User: What is the target, and where does the binder sit on it?

Target sequence: MKASEILILNKQGTKKQVKKAIKAGKVIYNGQTLAEDIEIEEGLLTCQGHVMDLHPLKYYILNKPTGYICDAKSTKYVPVDTLLPAKQLHYVGRLDQNTTGLLLVTNDLKLRKKLILPSYHVEKTYAFSCLYPLTQEDLNFFEEGIIIDHQVRCQSAKVILSDATHGTITIHEGKYHEIRKMFLSLDNQIVTLKRIAFGPLSLGLLPEGDYRPLTQEEIMALKEAVS

Starting binder sequence: DEIVEEVRQEIEELEQLEEEVEQRMEESGGDSEEDERELLFIRYQKRIMREFLYRVDKGEDGEEVFRDFMRDLEEAMRAMQQ

Co-folded model of the target and the binder:
């Protein structure tokens, strides 16, 4: 990452102010004045005596509990933000307050924008339970694309049952309450819904309510999914 | 035969009940969770009964079709007891 970008993300100023600070000799790299806006991966970078975080872009997954909402300003439900390690993290998509599981958060706004865009068709897999048994005809409707909101045809969804009321569903879009509306269109109802995968990411053994940073391999896989 | 006719009659009775629940909801402003749950159950029952009639009409094995139908109905009835 360019030194100037690191300084901006470390809140040292605007692009203009940061470039001026470099030119004025206020930026030190490994004990020497930084003369040019070079790529920096490791070492000690200071600006006006303050030590910079060389990896200012942050990527976490949270295993979201039920009852938490993806809205920092909500007063009705507890914001998921209360479970996160920092305040400037943005949700990559949203989970309903009664949906649990994998929530990706980041301050990498360019990547976030791409991951949310429907044109990239980022795959999402949920574990579900429903109120009434699903029939073979219901499974056929999922594959054909269910009509929601009276006129909106969803893309094909892959359903794999573990029994008549439990399974996984994989979708490639993120319409508002899409899965819940699919089940309503079948005269059925979601009872539990948990996101277990988002693109190349899986929830794995991460405990409910816990978060972890992404590995470098996971970050690269996300960038490849939208390239 | 007799089972097919009984299912058709039950669908008609459920359609009438569905209309009664819908009217009750409209009159109350649609805020009853109880009415919404009842309506969902009525519609689900009609759905699996129509599927039963369709499979029988297509010539599928009557014992298998009836077994599937009764299993789904019994499980849905248990879910309503929660």
């Amino acid at each position: 990452m360019k030194a100037s970008e690191i300084l901006i993300l470390n809140k040292q100023g605007t692009k203009k102010q940061v470039k001026k600070a470099i030119k004025a000799g206020k930026v030190i790299y490994n004990g020497q004045t930084l003369a040019e806006d070079i790529e920096i991966e490791e070492g000690l970078l200071t600006c006006q005596g303050h030590v910079m975080d060389l990896h200012p872009l942050k990527y976490y997954i949270l295993n979201k509990p039920t009852g938490y909402i993806c809205d920092a300003k909500s007063t009705k439900y507890v914001p998921v933000d209360t479970l996160l390690p920092a305040k400037q993290l943005h949700y990559v998509g949203r989970l309903d307050q009664n949906t649990t599981g994998l929530l990706l958060v980041t301050n990498d706004l360019k990547l976030r924008k791409k991951l949310i865009l429907p044109s990239y068709h980022v795959e999402k897999t949920y574990a579900f339970s429903c109120l009434y048994p699903l029939t073979q005809e219901d499974l056929n409707f999922f594959e054909e694309g269910i009509i929601i909101d009276h006129q909106v045809r969803c893309q094909s969804a892959k359903v794999i049952l573990s029994d008549a009321t439990h399974g996984t569903i994989t979708i490639h879009e993120g319409k508002y309450h899409e899965i819940r509306k699919m089940f309503l269109s079948l005269d059925n109802q979601i009872v539990t819904l948990k996101r277990i995968a988002f693109g190349p990411l899986s929830l794995g053994l991460l405990p409910e309510g816990d978060y972890r940073p992404l590995t470098q391999e996971e970050i690269m896989a996300l960038k490849e999914a939208v390239s | 035969d007799e089972i097919v006719e009984e299912v058709r009659q039950e669908i008609e009775e459920l359609e009438q009940l569905e209309e009664e629940v819908e009217q009750r909801m409209e009159e109350s402003g649609g805020d009853s969770e109880e009415d919404e749950r009842e309506l969902l159950f009525i519609r689900y029952q009609k759905r699996i009964m129509r599927e039963f009639l369709y499979r029988v009409d297509k010539g599928e094995d009557g014992e298998e079709v009836f077994r599937d139908f009764m299993r789904d109905l019994e499980e849905a009835m248990r879910a309503m007891q929660q």

Advisor: The target is a pseudouridine synthase from Erysipelotrichales. Its site combines a loop bearing Tyr132, Pro133 and Thr135, the acidic helix residues Glu137 and Asp138, and a stretch around Leu186, Asp187 and Asn188. The 82-residue minibinder meets this surface with its second and third helices. All structures and binding effects discussed here are computed predictions rather than measurements.

User: Each step mutates the best binder so far, the baseline. What does Glu51Gln do?

Advisor: It is predicted to weaken binding, so the starting design remains the baseline. On binder helix 2, Glu51 hydrogen-bonds to target Thr135 but lies near the like-charged Glu137. Glutamine keeps that bond, removes the repulsion and adds a bond to target Asp138. These seemingly favorable contacts do not explain the loss.

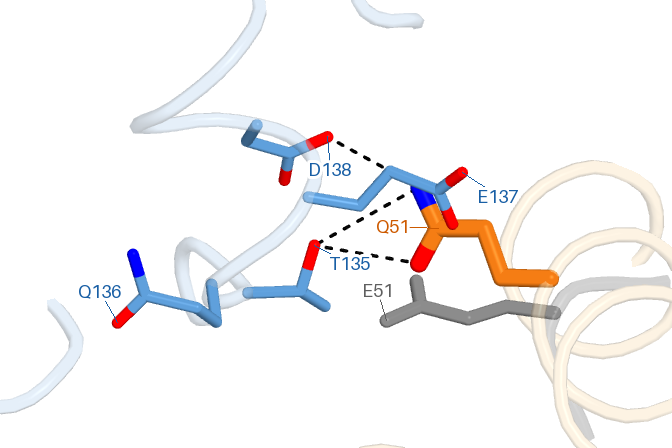
Glu51Gln, with the old side chain gray, the new one orange, and target residues including Thr135, Glu137 and Asp138 blue. These views use one predicted model apiece and draw its polar contacts as dashes; only those that persist from model to model count as bonds in the text.

User: What about Leu40Ile?

Advisor: Predicted affinity is much lower, and Leu40 stays. Both side chains rest against target Tyr132, Asp187 and Asn188 from helix 2, although binder Ala79 loses contact with target Leu131 in the variant. Isoleucine branches closer to the backbone, which may disturb how the helix sits.

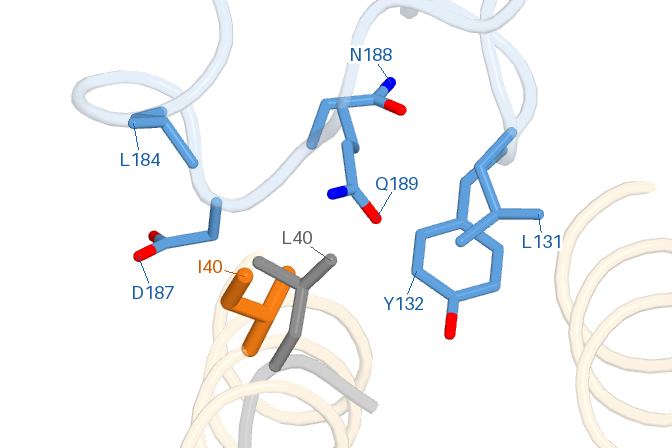
Leu40Ile beside target Leu131, Tyr132, Asp187 and Asn188.

User: And Tyr54Arg?

Advisor: This mutation is predicted to strengthen binding and joins the baseline. Tyr54, on helix 2, has no lasting contact with the target, whereas arginine forms a salt bridge with target Glu137. Pairing a long, positive side chain with that acid probably accounts for the gain.

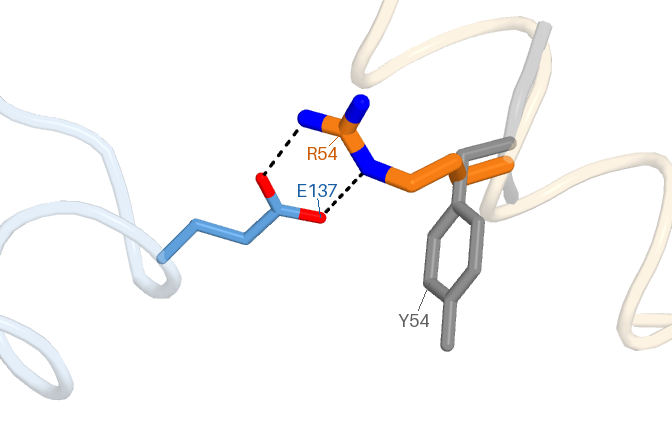
Tyr54Arg with target Glu137.

User: How do Phe41Met, Arg47Thr and Ile48His fare together?

Advisor: They bring a large predicted loss and are dropped. In baseline helix 2, Phe41 lies against target Tyr132, Ile48 grazes Thr135, and Arg47 forms salt bridges with target Asp138 and Asp187 while hydrogen-bonding to the Leu186 backbone. The variant cannot be placed reliably. Short, neutral threonine is unlikely to replace arginine's interactions, but its effect is not isolated.

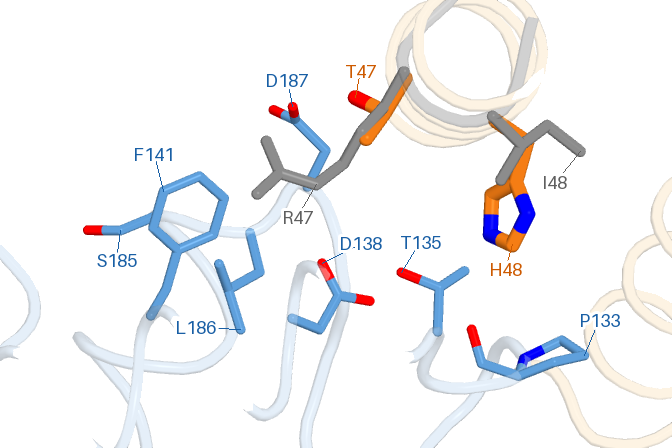
Arg47Thr and Ile48His laid onto the earlier pose, with target Thr135, Asp138, Leu186 and Asp187.

User: What happens with Glu6Ala, Glu51Gln and Glu75His?

Advisor: The modelled interface improves, and all three enter the baseline. Position 6, on helix 1, has no steady target contact either way. On helix 3, His75 meets target Pro133 as glutamate does. Gln51 again hydrogen-bonds to target Thr135 and Asp138. Shedding negative charge may suit this acidic site, yet Glu51Gln alone is unfavorable in the starting design, so its companions or the presence of Arg54 may matter.

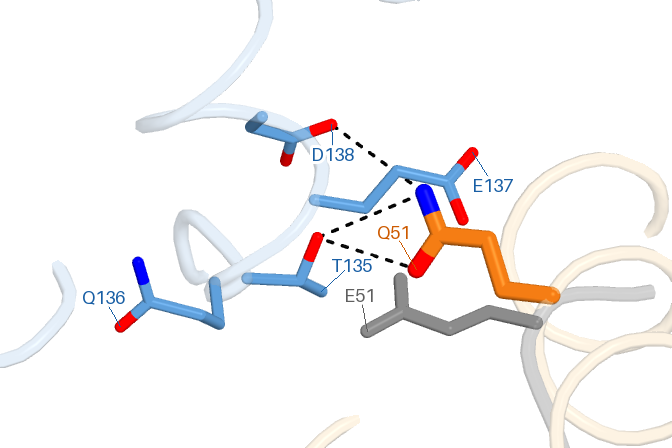
Glu51Gln among target Thr135, Glu137 and Asp138.

User: What does Asp72Gly do?

Advisor: The variant is predicted to bind more weakly, so the baseline holds. Asp72, on helix 3, sits against target Pro133, which glycine scarcely reaches. Lost packing and glycine's tendency to loosen helices are both plausible causes.

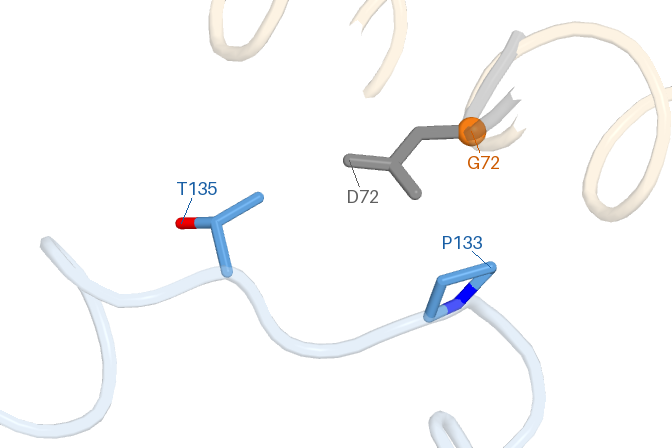
Asp72Gly near target Pro133 and Thr135.

User: And Arg37Gln with Phe41Leu?

Advisor: Predicted affinity is far lower, and neither is kept. On helix 2, Arg37 only brushes target Tyr132, while Phe41 packs against it. The variant has no dependable bound arrangement. Losing the contact between aromatic rings may be responsible, though this step cannot separate the mutations.

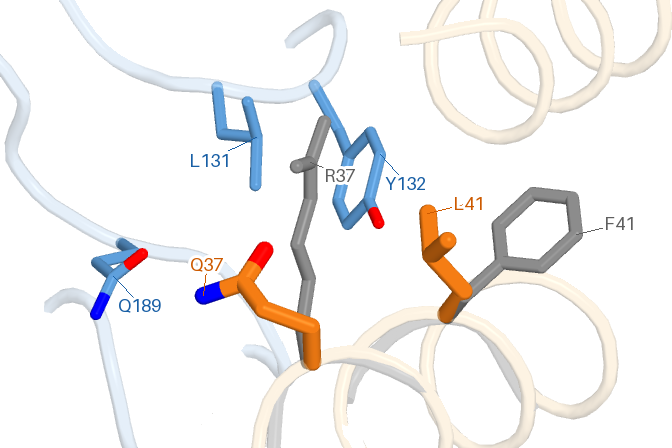
Arg37Gln and Phe41Leu overlaid on the earlier pose, with target Leu131, Tyr132 and Gln189.

User: What about Asp72Thr with Met80Tyr?

Advisor: This design is predicted to bind more tightly and becomes the baseline. On helix 3, Thr72 retains the contact with target Pro133, and Tyr80, like methionine, only skims target Tyr132. Elsewhere, binder Arg47 gains packing against target Phe141. Uncharged threonine may suit proline's nonpolar ring better, but neither mutation can take sole credit.

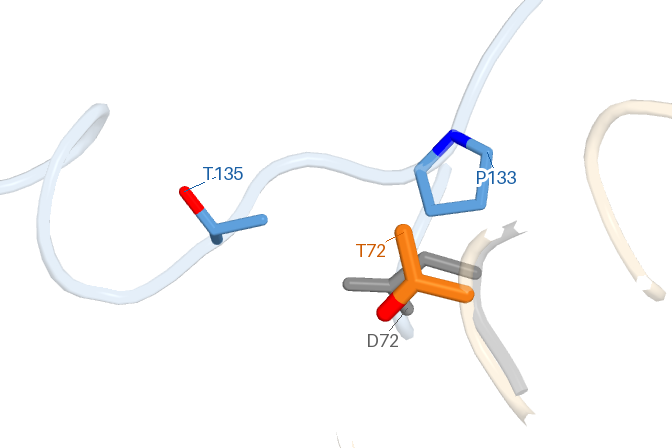
Asp72Thr beside target Pro133 and Thr135.

User: How do Tyr44Asp, Gln51Asn and Ala76Lys fare?

Advisor: They are predicted to weaken binding greatly and are discarded. Tyr44, on helix 2, lies against target Tyr132 and Asp187 and hydrogen-bonds to the Pro133 backbone. Gln51 bonds to target Thr135 and Asp138, and Ala76, on helix 3, meets Tyr132. No trustworthy pose emerges for the variant. An acid near Asp187, a shorter amide and a bulky lysine could each contribute.

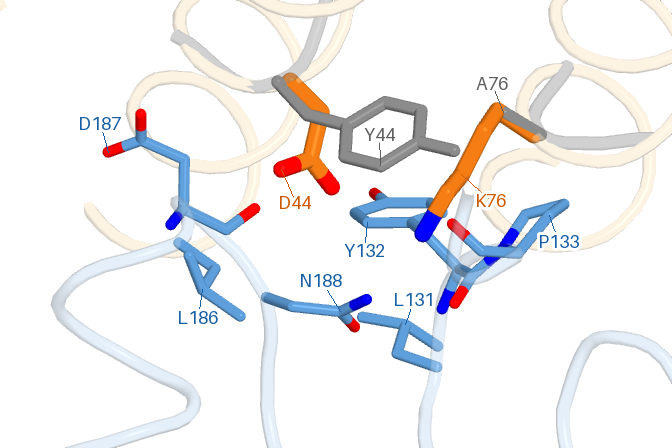
Tyr44Asp and Ala76Lys laid onto the earlier pose, with target Tyr132, Pro133 and Asp187.

User: What does Arg37Leu do?

Advisor: Predicted affinity is about the same, so Arg37 stays. Arginine grazes target Tyr132, and leucine makes similarly faint contact with Leu131, Tyr132 and Gln189. The position seems too peripheral for this swap to matter.

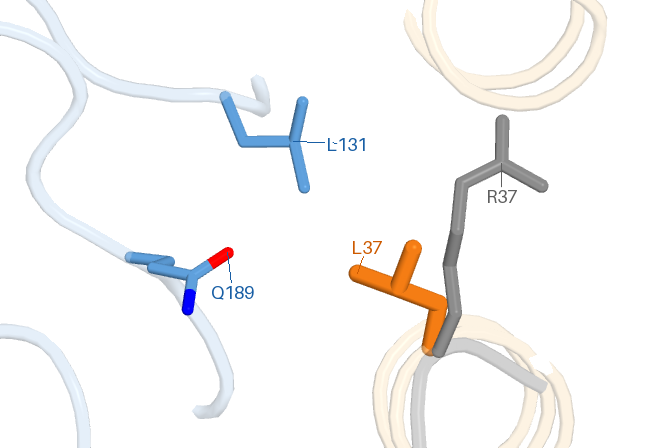
Arg37Leu near target Leu131 and Gln189.

User: And Tyr44His?

Advisor: The predicted loss is large, and Tyr44 remains. With histidine, the binder's placement becomes uncertain. The smaller, more polar ring probably cannot both cover target Tyr132 and Asp187 and reach the Pro133 backbone as tyrosine does.

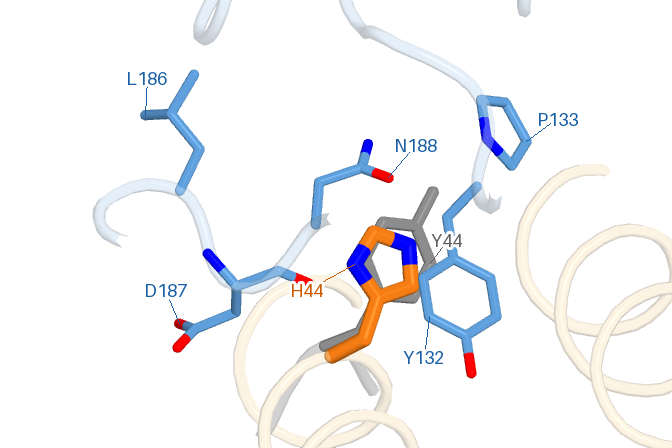
Tyr44His with target Tyr132, Pro133 and Asp187.

User: What about Thr72Val?

Advisor: Predicted binding is essentially unchanged, and the baseline keeps Thr72. Valine preserves the packing against target Pro133 and also meets Thr135. The two side chains are similar in shape, which suggests that threonine's hydroxyl is dispensable here.

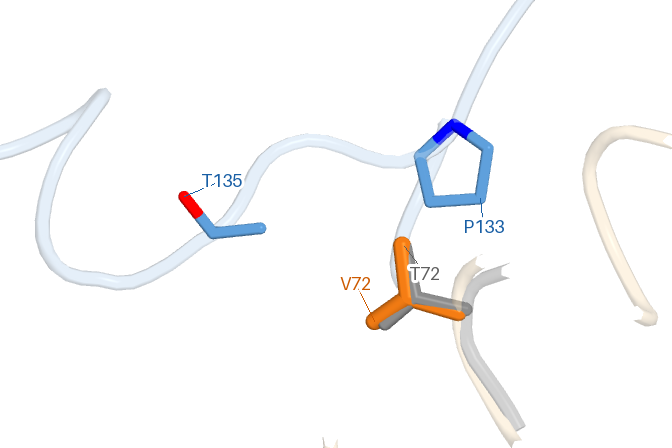
Thr72Val beside target Pro133 and Thr135.

User: What happens with Tyr44Lys?

Advisor: The variant is predicted to bind far more weakly and is set aside. It finds no convincing position on the target. Lysine might seem a good partner for target Asp187, but a flexible, charged chain apparently cannot replace tyrosine's ring against Tyr132 and its bond to the Pro133 backbone.

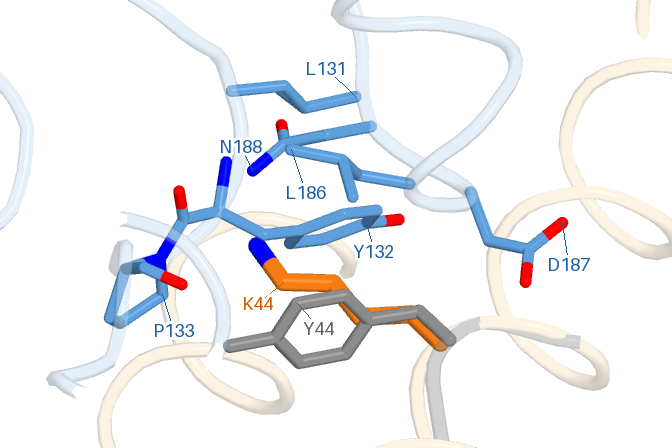
Tyr44Lys superimposed on the earlier pose, with target Tyr132, Pro133 and Asp187.

User: And Phe41Trp, Arg54Pro and Ala79Lys together?

Advisor: The modelled interface deteriorates, so none is carried forward. Trp41 and, on helix 3, Lys79 preserve their predecessors' contact with target Tyr132. Pro54 gives up the salt bridge to target Glu137 and may distort helix 2, making it a likely but unproven cause.

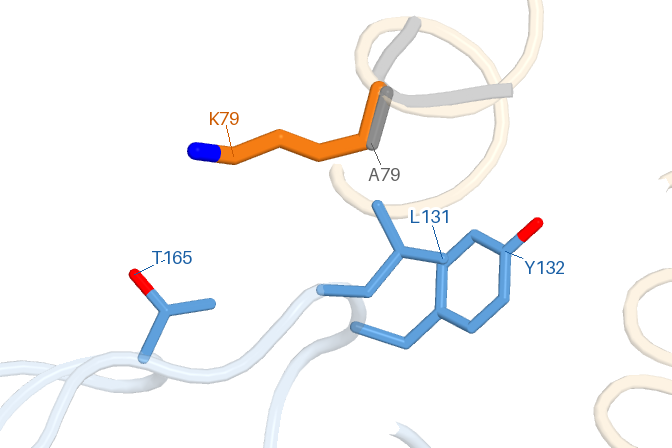
Ala79Lys near target Leu131, Tyr132 and Thr165.

User: What does Phe41Ile do?

Advisor: It is predicted to weaken binding sharply, so Phe41 stays. Isoleucine still touches target Tyr132, while binder Arg47 gains packing against target Asp187 and binder Gln51 a hydrogen bond to Glu137. Those contacts do not account for the loss. A flat aromatic ring may simply fit Tyr132 better than a branched aliphatic group.

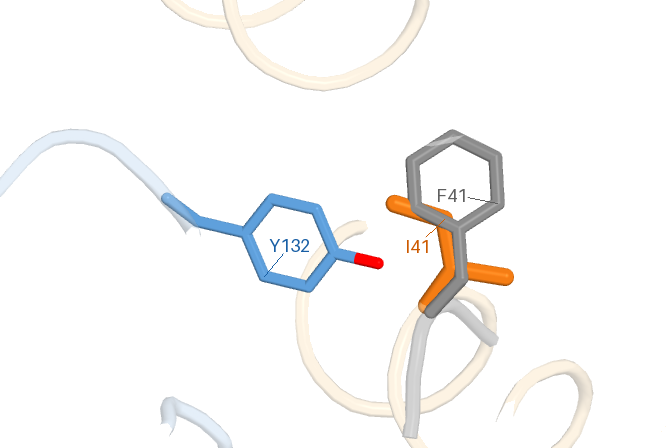
Phe41Ile with target Tyr132.

User: How about Leu40Ala with Ala76Gly?

Advisor: Predicted affinity is lower, and the baseline stands. Leu40's packing against target Tyr132, Asp187 and Asn188 shrinks to a slight touch on Asp187. Ala76 rests on target Tyr132, whereas glycine only brushes it and Pro133. Binder Tyr80 settles against Tyr132, but binder Arg47 loses target Phe141. The smaller side chains probably leave the interface underfilled.

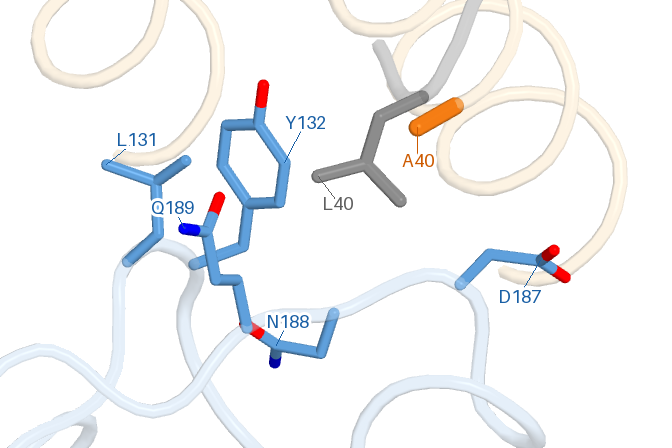
Leu40Ala among target Tyr132, Asp187 and Asn188.

User: And Leu40Asn, Phe41Gly and Arg47Asn?

Advisor: This step gives a large predicted loss and is not adopted. The variant has no credible docked arrangement. It replaces hydrophobic side chains lying against target Tyr132, along with the arginine that engages target Asp138, Phe141 and Leu186. Each removal plausibly hurts, but their shares are unknown.

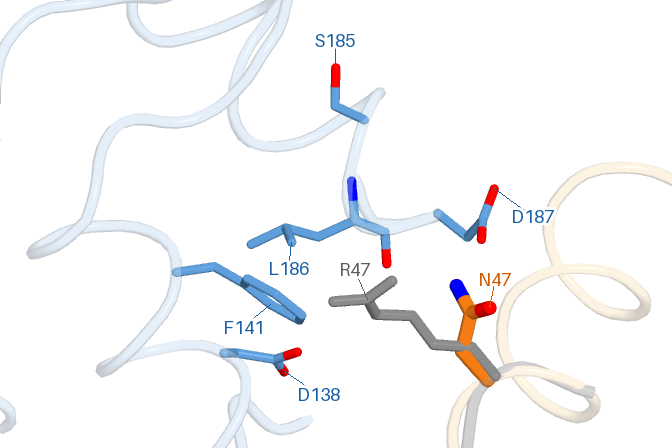
Arg47Asn laid onto the earlier pose, with target Asp138, Phe141 and Leu186.

User: Which design is best overall?

Advisor: It is the baseline carrying Glu6Ala, Glu51Gln, Tyr54Arg, Asp72Thr, Glu75His and Met80Tyr. Its interface is modelled with confidence, and its predicted affinity is far higher than the starting design's.

Final binder sequence: DEIVEAVRQEIEELEQLEEEVEQRMEESGGDSEEDERELLFIRYQKRIMRQFLRRVDKGEDGEEVFRDFMRTLEHAMRAYQQ

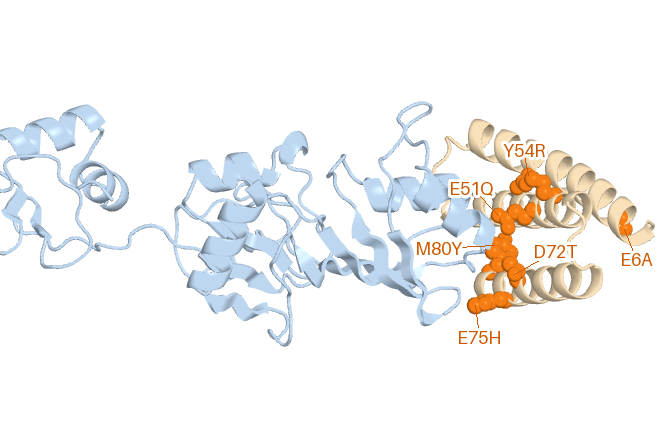
The whole final complex, with the target pale blue, the binder pale orange and side chains that differ from the start as orange spheres.

User: What does this target want from a binder?

Advisor: The predictions favor close packing around target Tyr132 from binder Leu40, Phe41 and Tyr44, with Ala76 and Ala79 alongside. Shape seems to matter as much as hydrophobicity: leucine at 40, an aromatic ring at 41, and at 44 a tyrosine that also bonds to the target's Pro133 backbone.

For the acidic patch, they favor binder Arg47 facing target Asp138 and binder Arg54 facing Glu137, although Arg47 is only ever changed alongside other residues. Binder Gln51 supplies hydrogen bonds but has no demonstrated benefit alone. Against target Pro133, threonine and valine serve about equally at binder position 72, with His75 also in contact.

The predictions argue against isoleucine at 40 or 41, histidine or charged residues at 44, and glycine at 72. Less directly, combined mutations warn against shortening Arg47, trimming Leu40 and Ala76, or placing proline at 54.